User: The target is a dienelactone hydrolase from Agaricales: MSSNTGFCADCVKGVRHEGTPTGKWETIGGVQSYVATPEGDYPKDKVILYLADVFGPQLPNAQTVIPDYLNGDPIPADGLNPGSTFDLMKWLASHGKEQTRPPLDKVINALKEQGVKTFGAVGYCFGGRYVFDLAFENIISVAVANHPTFVQAPEDIEKYLTLSKAPLLINSCEFDERFPIEAQAITDSILGDGKFAPGYKRTYWEGCTHGFAVRGDLSNPKVKAGKEGAFDAAVKWFKEKL
The starting design is a 73-residue minibinder: GLLEKAIRDYQEFLREVEDPDIREKIRYMIRIKRQFMEYMEENGAEDDNVQTAMFLLLDIAYDELEELRREAQ

Predicted starting complex, target first:
Amino acid sequence: MSSNTGFCADCVKGVRHEGTPTGKWETIGGVQSYVATPEGDYPKDKVILYLADVFGPQLPNAQTVIPDYLNGDPIPADGLNPGSTFDLMKWLASHGKEQTRPPLDKVINALKEQGVKTFGAVGYCFGGRYVFDLAFENIISVAVANHPTFVQAPEDIEKYLTLSKAPLLINSCEFDERFPIEAQAITDSILGDGKFAPGYKRTYWEGCTHGFAVRGDLSNPKVKAGKEGAFDAAVKWFKEKL
Amino acid sequence: GLLEKAIRDYQEFLREVEDPDIREKIRYMIRIKRQFMEYMEENGAEDDNVQTAMFLLLDIAYDELEELRREAQ
């Protein structure tokens, strides 16, 4: 296997998601966005913000919108190699919150102007952080975070309990340095057992590593179960809560 | 803290690897993280923009470490 696919690094490296895309590219609020539409009937006043790849799977719950929050400036494929002329330090200095959040805000505001009244969000890796931020600000009504990066337990979890009204699903796994077992347990202790009234659920996928919800070796049955299970859990969560 | 831990994880892996191309990439990634720590000191470690960029680097670093482990097998 020669492809490098399916992780948060893919979101910053310009690696295309494999498969046949079913959506269309649109400019929303001046931001290039990928829009996937359910087959059949769906609510026209609801959108799921999909915070991960350049394009993602079609969800049956509502239209999904993937904004380009890297402003068309991904890391080149060979940009992390020692001989590369790509300046990673300069790139990092120019992709802080002041650069990556405004495109997302532009898309959200434009969708509101088009009549969208209710937002859900599903995030992967670093995109999981934006799900938390949007929930803190009460911009989204339903939240799904897959193997999130930049979510600090207990601090961000306590903040979620206090500020958010969005039911939260976390899809998590056994081997994840960025959301490890200890953070998972702390999250359960703060939000679980009815302590977070809007609703909280965490799945756990044995044998999976960080990134499992978007890519992995599907010939491994545990990896396949984790990827499909995270998708199914998200669809169910949005069906129940959005 | 978190960048220092990422550097230690890379250093542990460096001790296990003999392939010179992989070793060079490990050392390069360690140097980048140290340069970013200096950047944080110069621009304020508590700044929201600096924190966001730090977590992007951590995400890049751990994805790359995982890939390098696969390549070394």
How does it sit on the target?

Expert: All structures and binding effects here are computed predictions, not measurements. The binder's second helix lays Y28, I32, Q35, F36 and Y39 along the target's stretch from L80 to A93. Its third helix sets T52, F55 and L56 against the target's F126, while binder D48, D59, D63 and E64 pair with basic target residues.

User: What happens in the first round, with Q35->Y and I60->M?

Expert: The pair ranks far lower than the start, and no reliable pose emerges. Q35 rests on the target's M89, and I60 on its V12 and L80. A bulky ring or a longer, flexible chain might disturb that fit, but their effects cannot be separated. The start remains the working design.

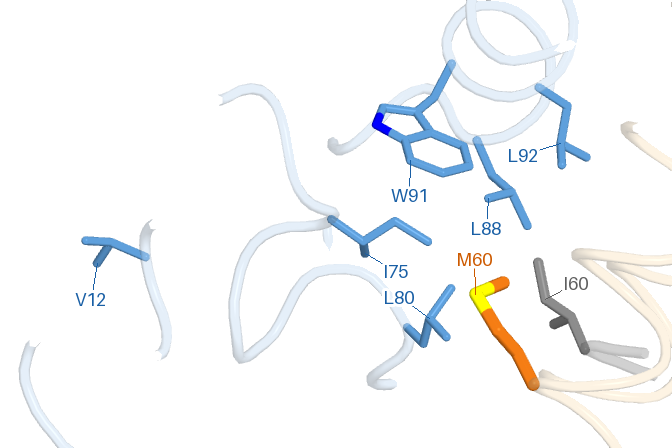
I60->M is shown near target V12 and L80, with the old side chain gray, the new one orange and target residues blue. Here and below, any dashes link polar atoms that lie close in one sampled model; a bond that most other predictions lack is treated as absent in the text.

User: How about I32->N with E66->Q?

Expert: This variant underperforms in silico, with an uncertain placement, and is dropped. I32 makes a hydrophobic contact with target L88, which polar asparagine would probably suit less well. E66 only grazes target R178, T209 and H210, though glutamine also removes its charge. Either could be responsible.

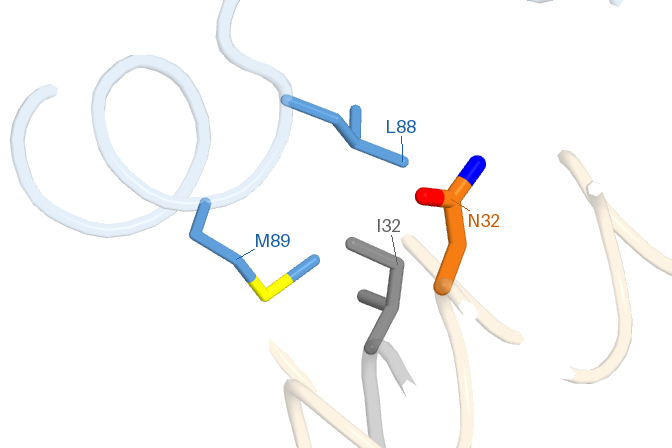
I32->N is shown with target L88 and M89.

User: And F55->I with R69->H?

Expert: They rank far lower and are discarded. F55 nestles against target F126, F150 and Q152, whereas R69 has no lasting contact. Losing the ring is a plausible cause, but the variant has no dependable pose and neither substitution is tested alone here.

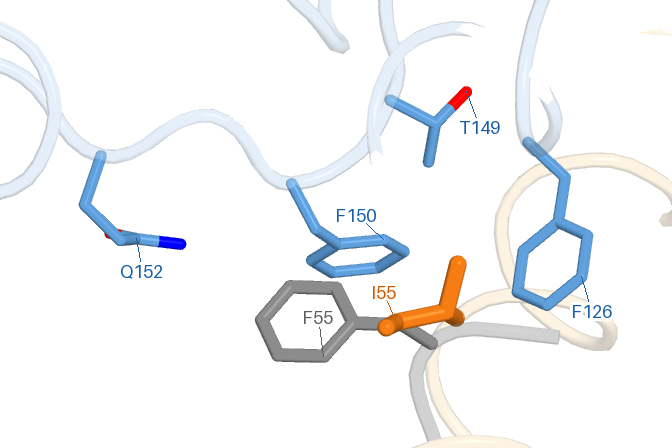
F55->I is shown among target F126, T149, F150 and Q152.

User: What does T52->K do?

Expert: It underperforms badly in silico and leaves no convincing pose, so threonine stays. T52 fits against target G96, K97 and F126. Lysine probably needs more room, and would bring a positive charge close to K97.

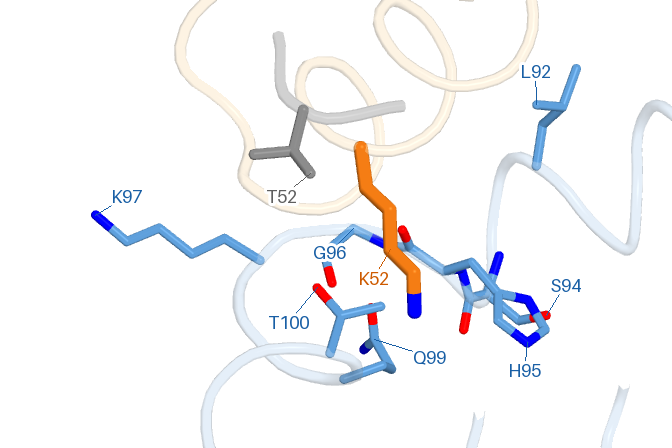
T52->K, laid onto the earlier design's pose, is shown near target H95, G96 and K97.

User: What about D63->G?

Expert: The ranking is essentially unchanged, and the working design keeps D63. Aspartate touches target A9, hydrogen-bonds to its backbone and forms a salt bridge with target R178. Glycine hardly reaches either, so those interactions appear dispensable in this design.

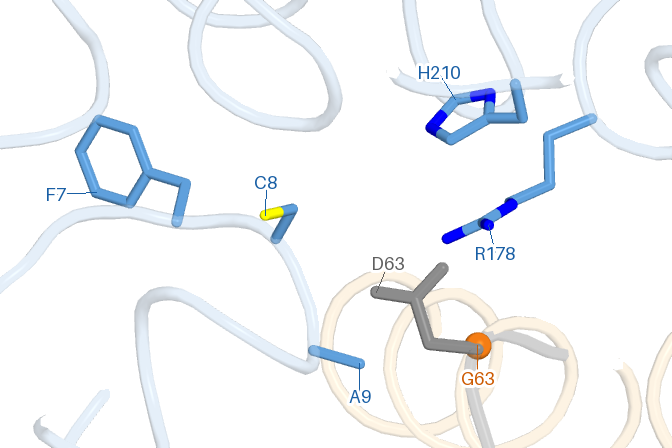
D63->G is shown with target A9 and R178.

User: How does F55->V fare?

Expert: Valine ranks far lower and is not kept. No trustworthy pose is found, and this time position 55 is the only change. Together with the isoleucine variant, that suggests a smaller, branched side chain cannot replace the broad ring against target F126 and F150.

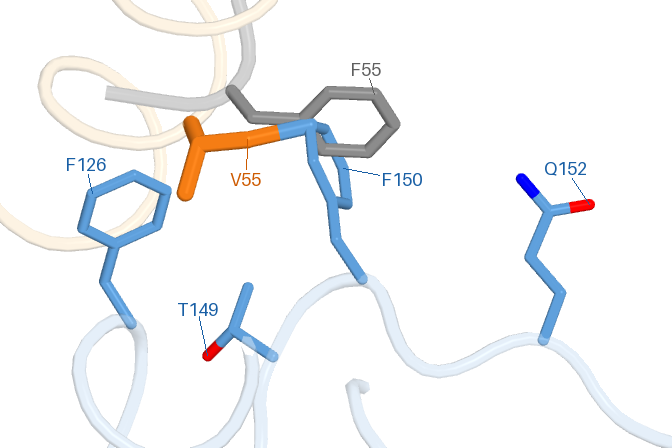
F55->V is shown beside target F126, T149, F150 and Q152.

User: What comes of D59->E?

Expert: It outperforms the start in silico and becomes the working design. Aspartate touches target C8 and T149, hydrogen-bonds to T149 and forms a salt bridge with R178. Glutamate keeps all this and adds hydrogen bonds to target H210 and the F126 backbone, plus a backbone hydrogen bond with R178. An extra methylene apparently lets the same charge reach more partners. Binder L2 and L58 also gain contact with target F150, and F55 with target R129.

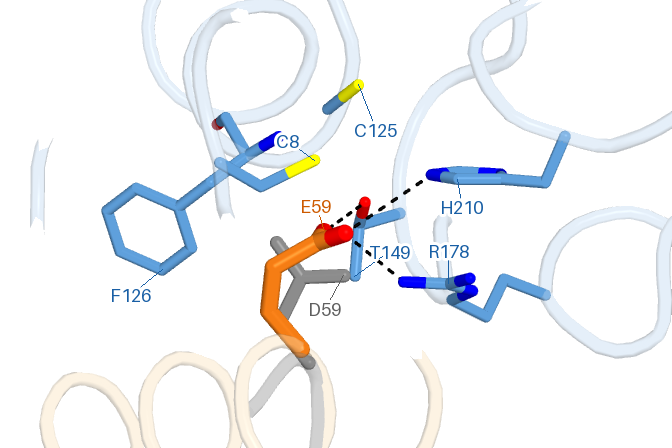
D59->E is shown among target C8, F126, T149, R178 and H210.

User: And A53->Q?

Expert: Glutamine ranks higher and joins E59 in the working design. Alanine only brushes target L92 and G96. Glutamine lies against L92, A93 and G96 and hydrogen-bonds to the backbone of L92 and A93. It seems to fill spare room, with its amide suited to the exposed backbone at the end of this target helix.

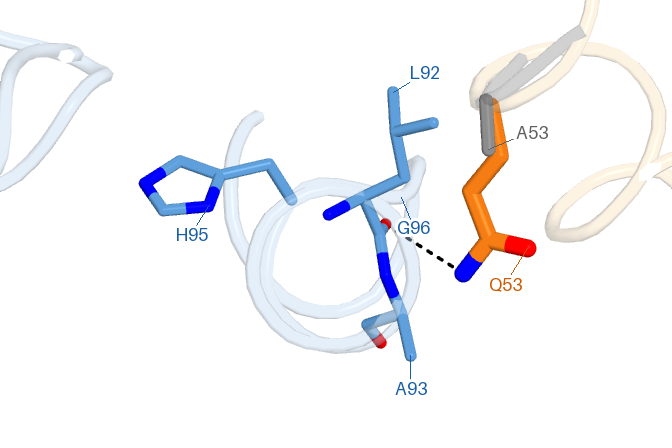
A53->Q is shown with target L92, A93, H95 and G96.

User: What is the result of E66->K?

Expert: It underperforms in silico, so E66 stays. In the current working design, E66 forms a salt bridge with target R178. Lysine loses it and merely skims target T209 and H210. Reversing the charge near an arginine is the likely cost.

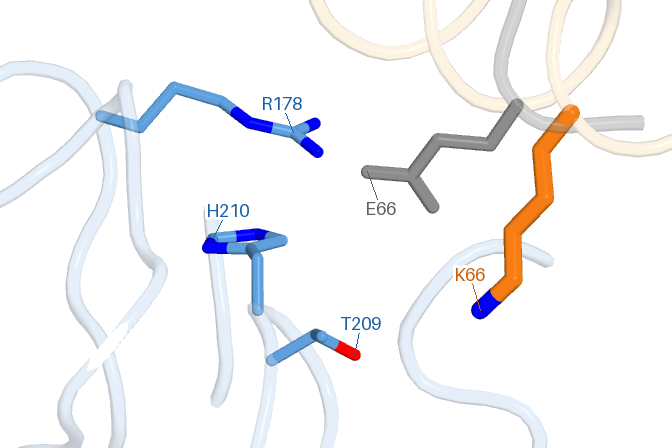
E66->K is shown with target R178, T209 and H210.

User: How do L56->K and D63->H do together?

Expert: They rank far lower, with no credible pose, and both are dropped. L56 sits against target H95 and F126, where a charge may be hard to bury. D63 now pairs with target R178 and R215, and histidine removes its negative charge. The earlier tolerance of glycine at 63 casts suspicion on K56, but histidine is bulkier and the background differs, so the cause stays open.

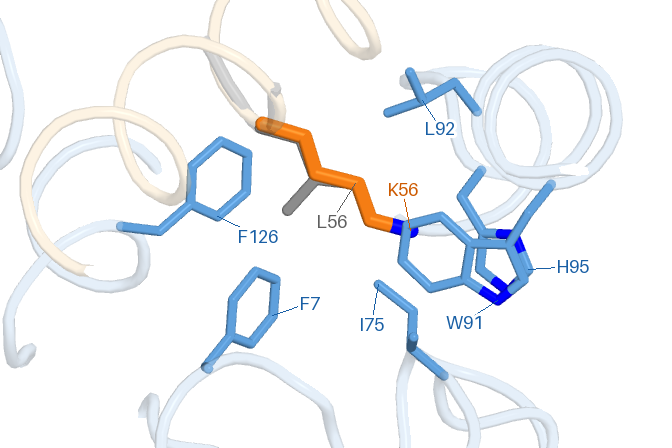
L56->K, laid onto the earlier design's pose, is shown near target W91, L92, H95 and F126.

User: What about Y39->F with Y62->F?

Expert: The pair underperforms by a wide margin in silico and is set aside. Each substitution removes only a hydroxyl. Position 39 keeps target M89 but loses A93. Y62 lies against target F150, E177 and R178, whereas F62 just grazes R178, H210 and R215. Binder E64 also loses target L80. The hydroxyl at 62 may help seat the ring among polar neighbors, though this round does not isolate it.

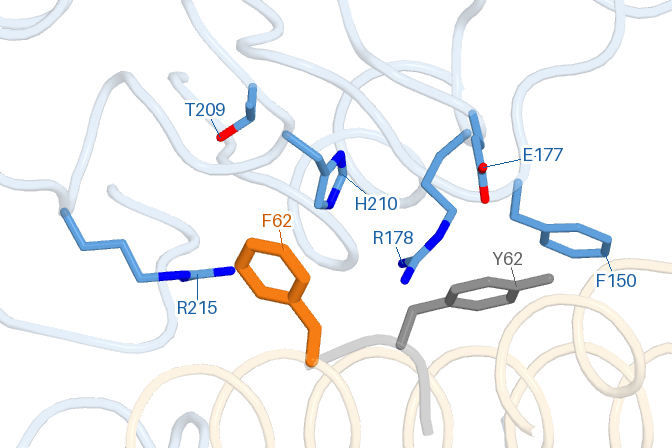
Y62->F is shown near target F150, E177, R178, H210 and R215.

User: And the binder's D9->E with L57->I?

Expert: This ranks far lower, leaving the working design as it is. Either acid at 9 sits near the like charge of target E177, and either side chain at 57 touches target L92. The differences appear elsewhere: E59 loses its backbone hydrogen bond with target R178, I60 trades target I75 for V12, and Y62 loses target F150, while D63 regains target A9. The third helix may have shifted, but neither substitution can be singled out.

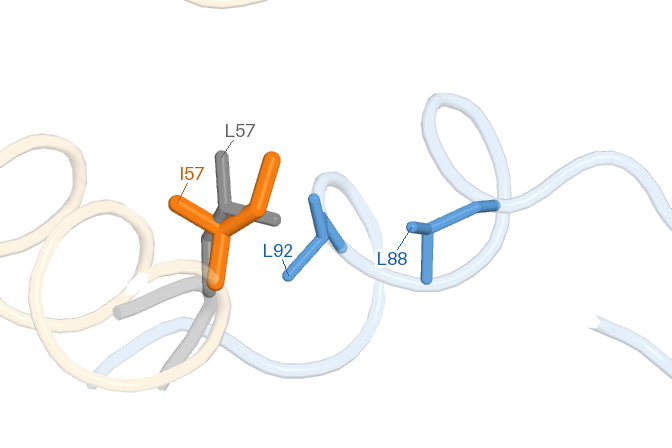
L57->I is shown with target L88 and L92.

User: What do D47->S and E64->R give?

Expert: Together they outperform the working design in silico, and both are carried forward. Position 47, in a binder loop, has no persistent target contact before or after. R64 keeps the contact E64 makes with target L80 and adds a hydrogen bond to target N81, which binder Y28 now touches too. Arginine's reach and hydrogen-bond donors offer a plausible explanation, but S47 may contribute.

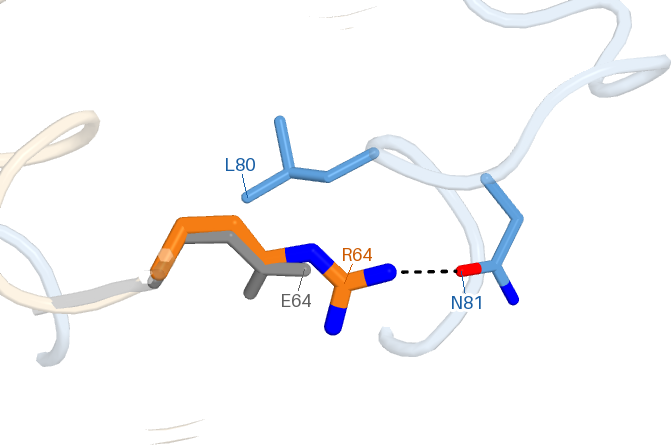
E64->R is shown with target L80 and N81.

User: How does L57->I do alone?

Expert: It ranks lower, so leucine stays. Both side chains touch target L92, and binder Y39 loses target A93, which explains little. Isoleucine branches closer to the backbone and may suit this helix less well. It could therefore account for part of the earlier paired drop.

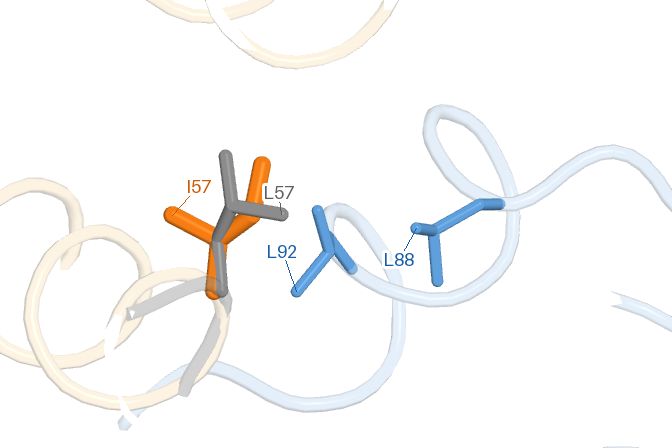
L57->I is shown beside target L88 and L92.

User: And Y39->L?

Expert: It ranks about level with the working design, which retains Y39. Tyrosine covers target M89 and A93, while leucine scarcely meets M89, and binder F36 loses target L92. These contacts seem to matter little, which hints, without proving it, that Y62->F drove the drop when both tyrosines changed.

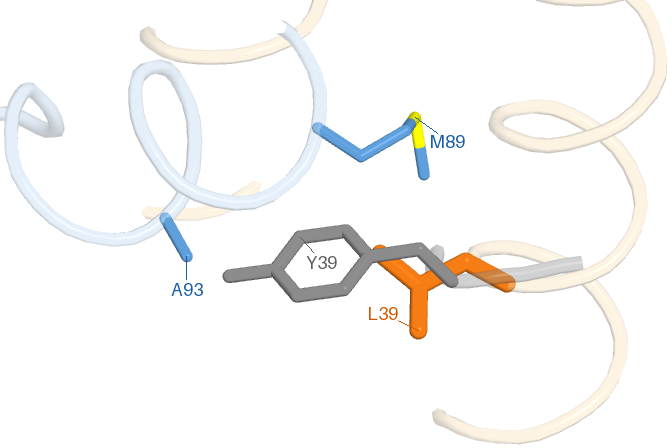
Y39->L is shown with target M89 and A93.

User: Which design comes out best overall?

Expert: The one carrying D47->S, A53->Q, D59->E and E64->R ranks far higher than the start and has a confidently predicted interface: GLLEKAIRDYQEFLREVEDPDIREKIRYMIRIKRQFMEYMEENGAESDNVQTQMFLLLEIAYDRLEELRREAQ

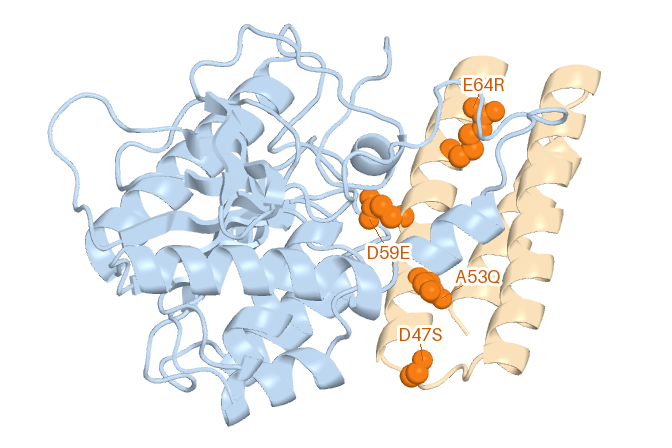
The final complex is shown with the target pale blue, the binder pale orange and the side chains that differ from the start as orange spheres.

User: So what does this target want from a binder?

Expert: The predictions favor an interface carried mainly by the binder's third helix. They favor phenylalanine at 55 against target F126 and F150, compact threonine at 52, and leucine at 57 against target L92. Among polar contacts, they prefer glutamine at 53 for the target's L92 and A93 backbone, glutamate at 59 for its T149, H210 and R178, and an acid at 66 for R178.

Paired substitutions give weaker support for arginine at 64 beside target N81, tyrosine at 62, and the existing hydrophobic residues at 32, 56 and 60. Position 39 tolerates leucine and 63 tolerates glycine in the designs where they are tested. The predictions argue against smaller branched residues at 55, isoleucine at 57, and lysine at 52 or 66, both of which lie near positive charges on the target.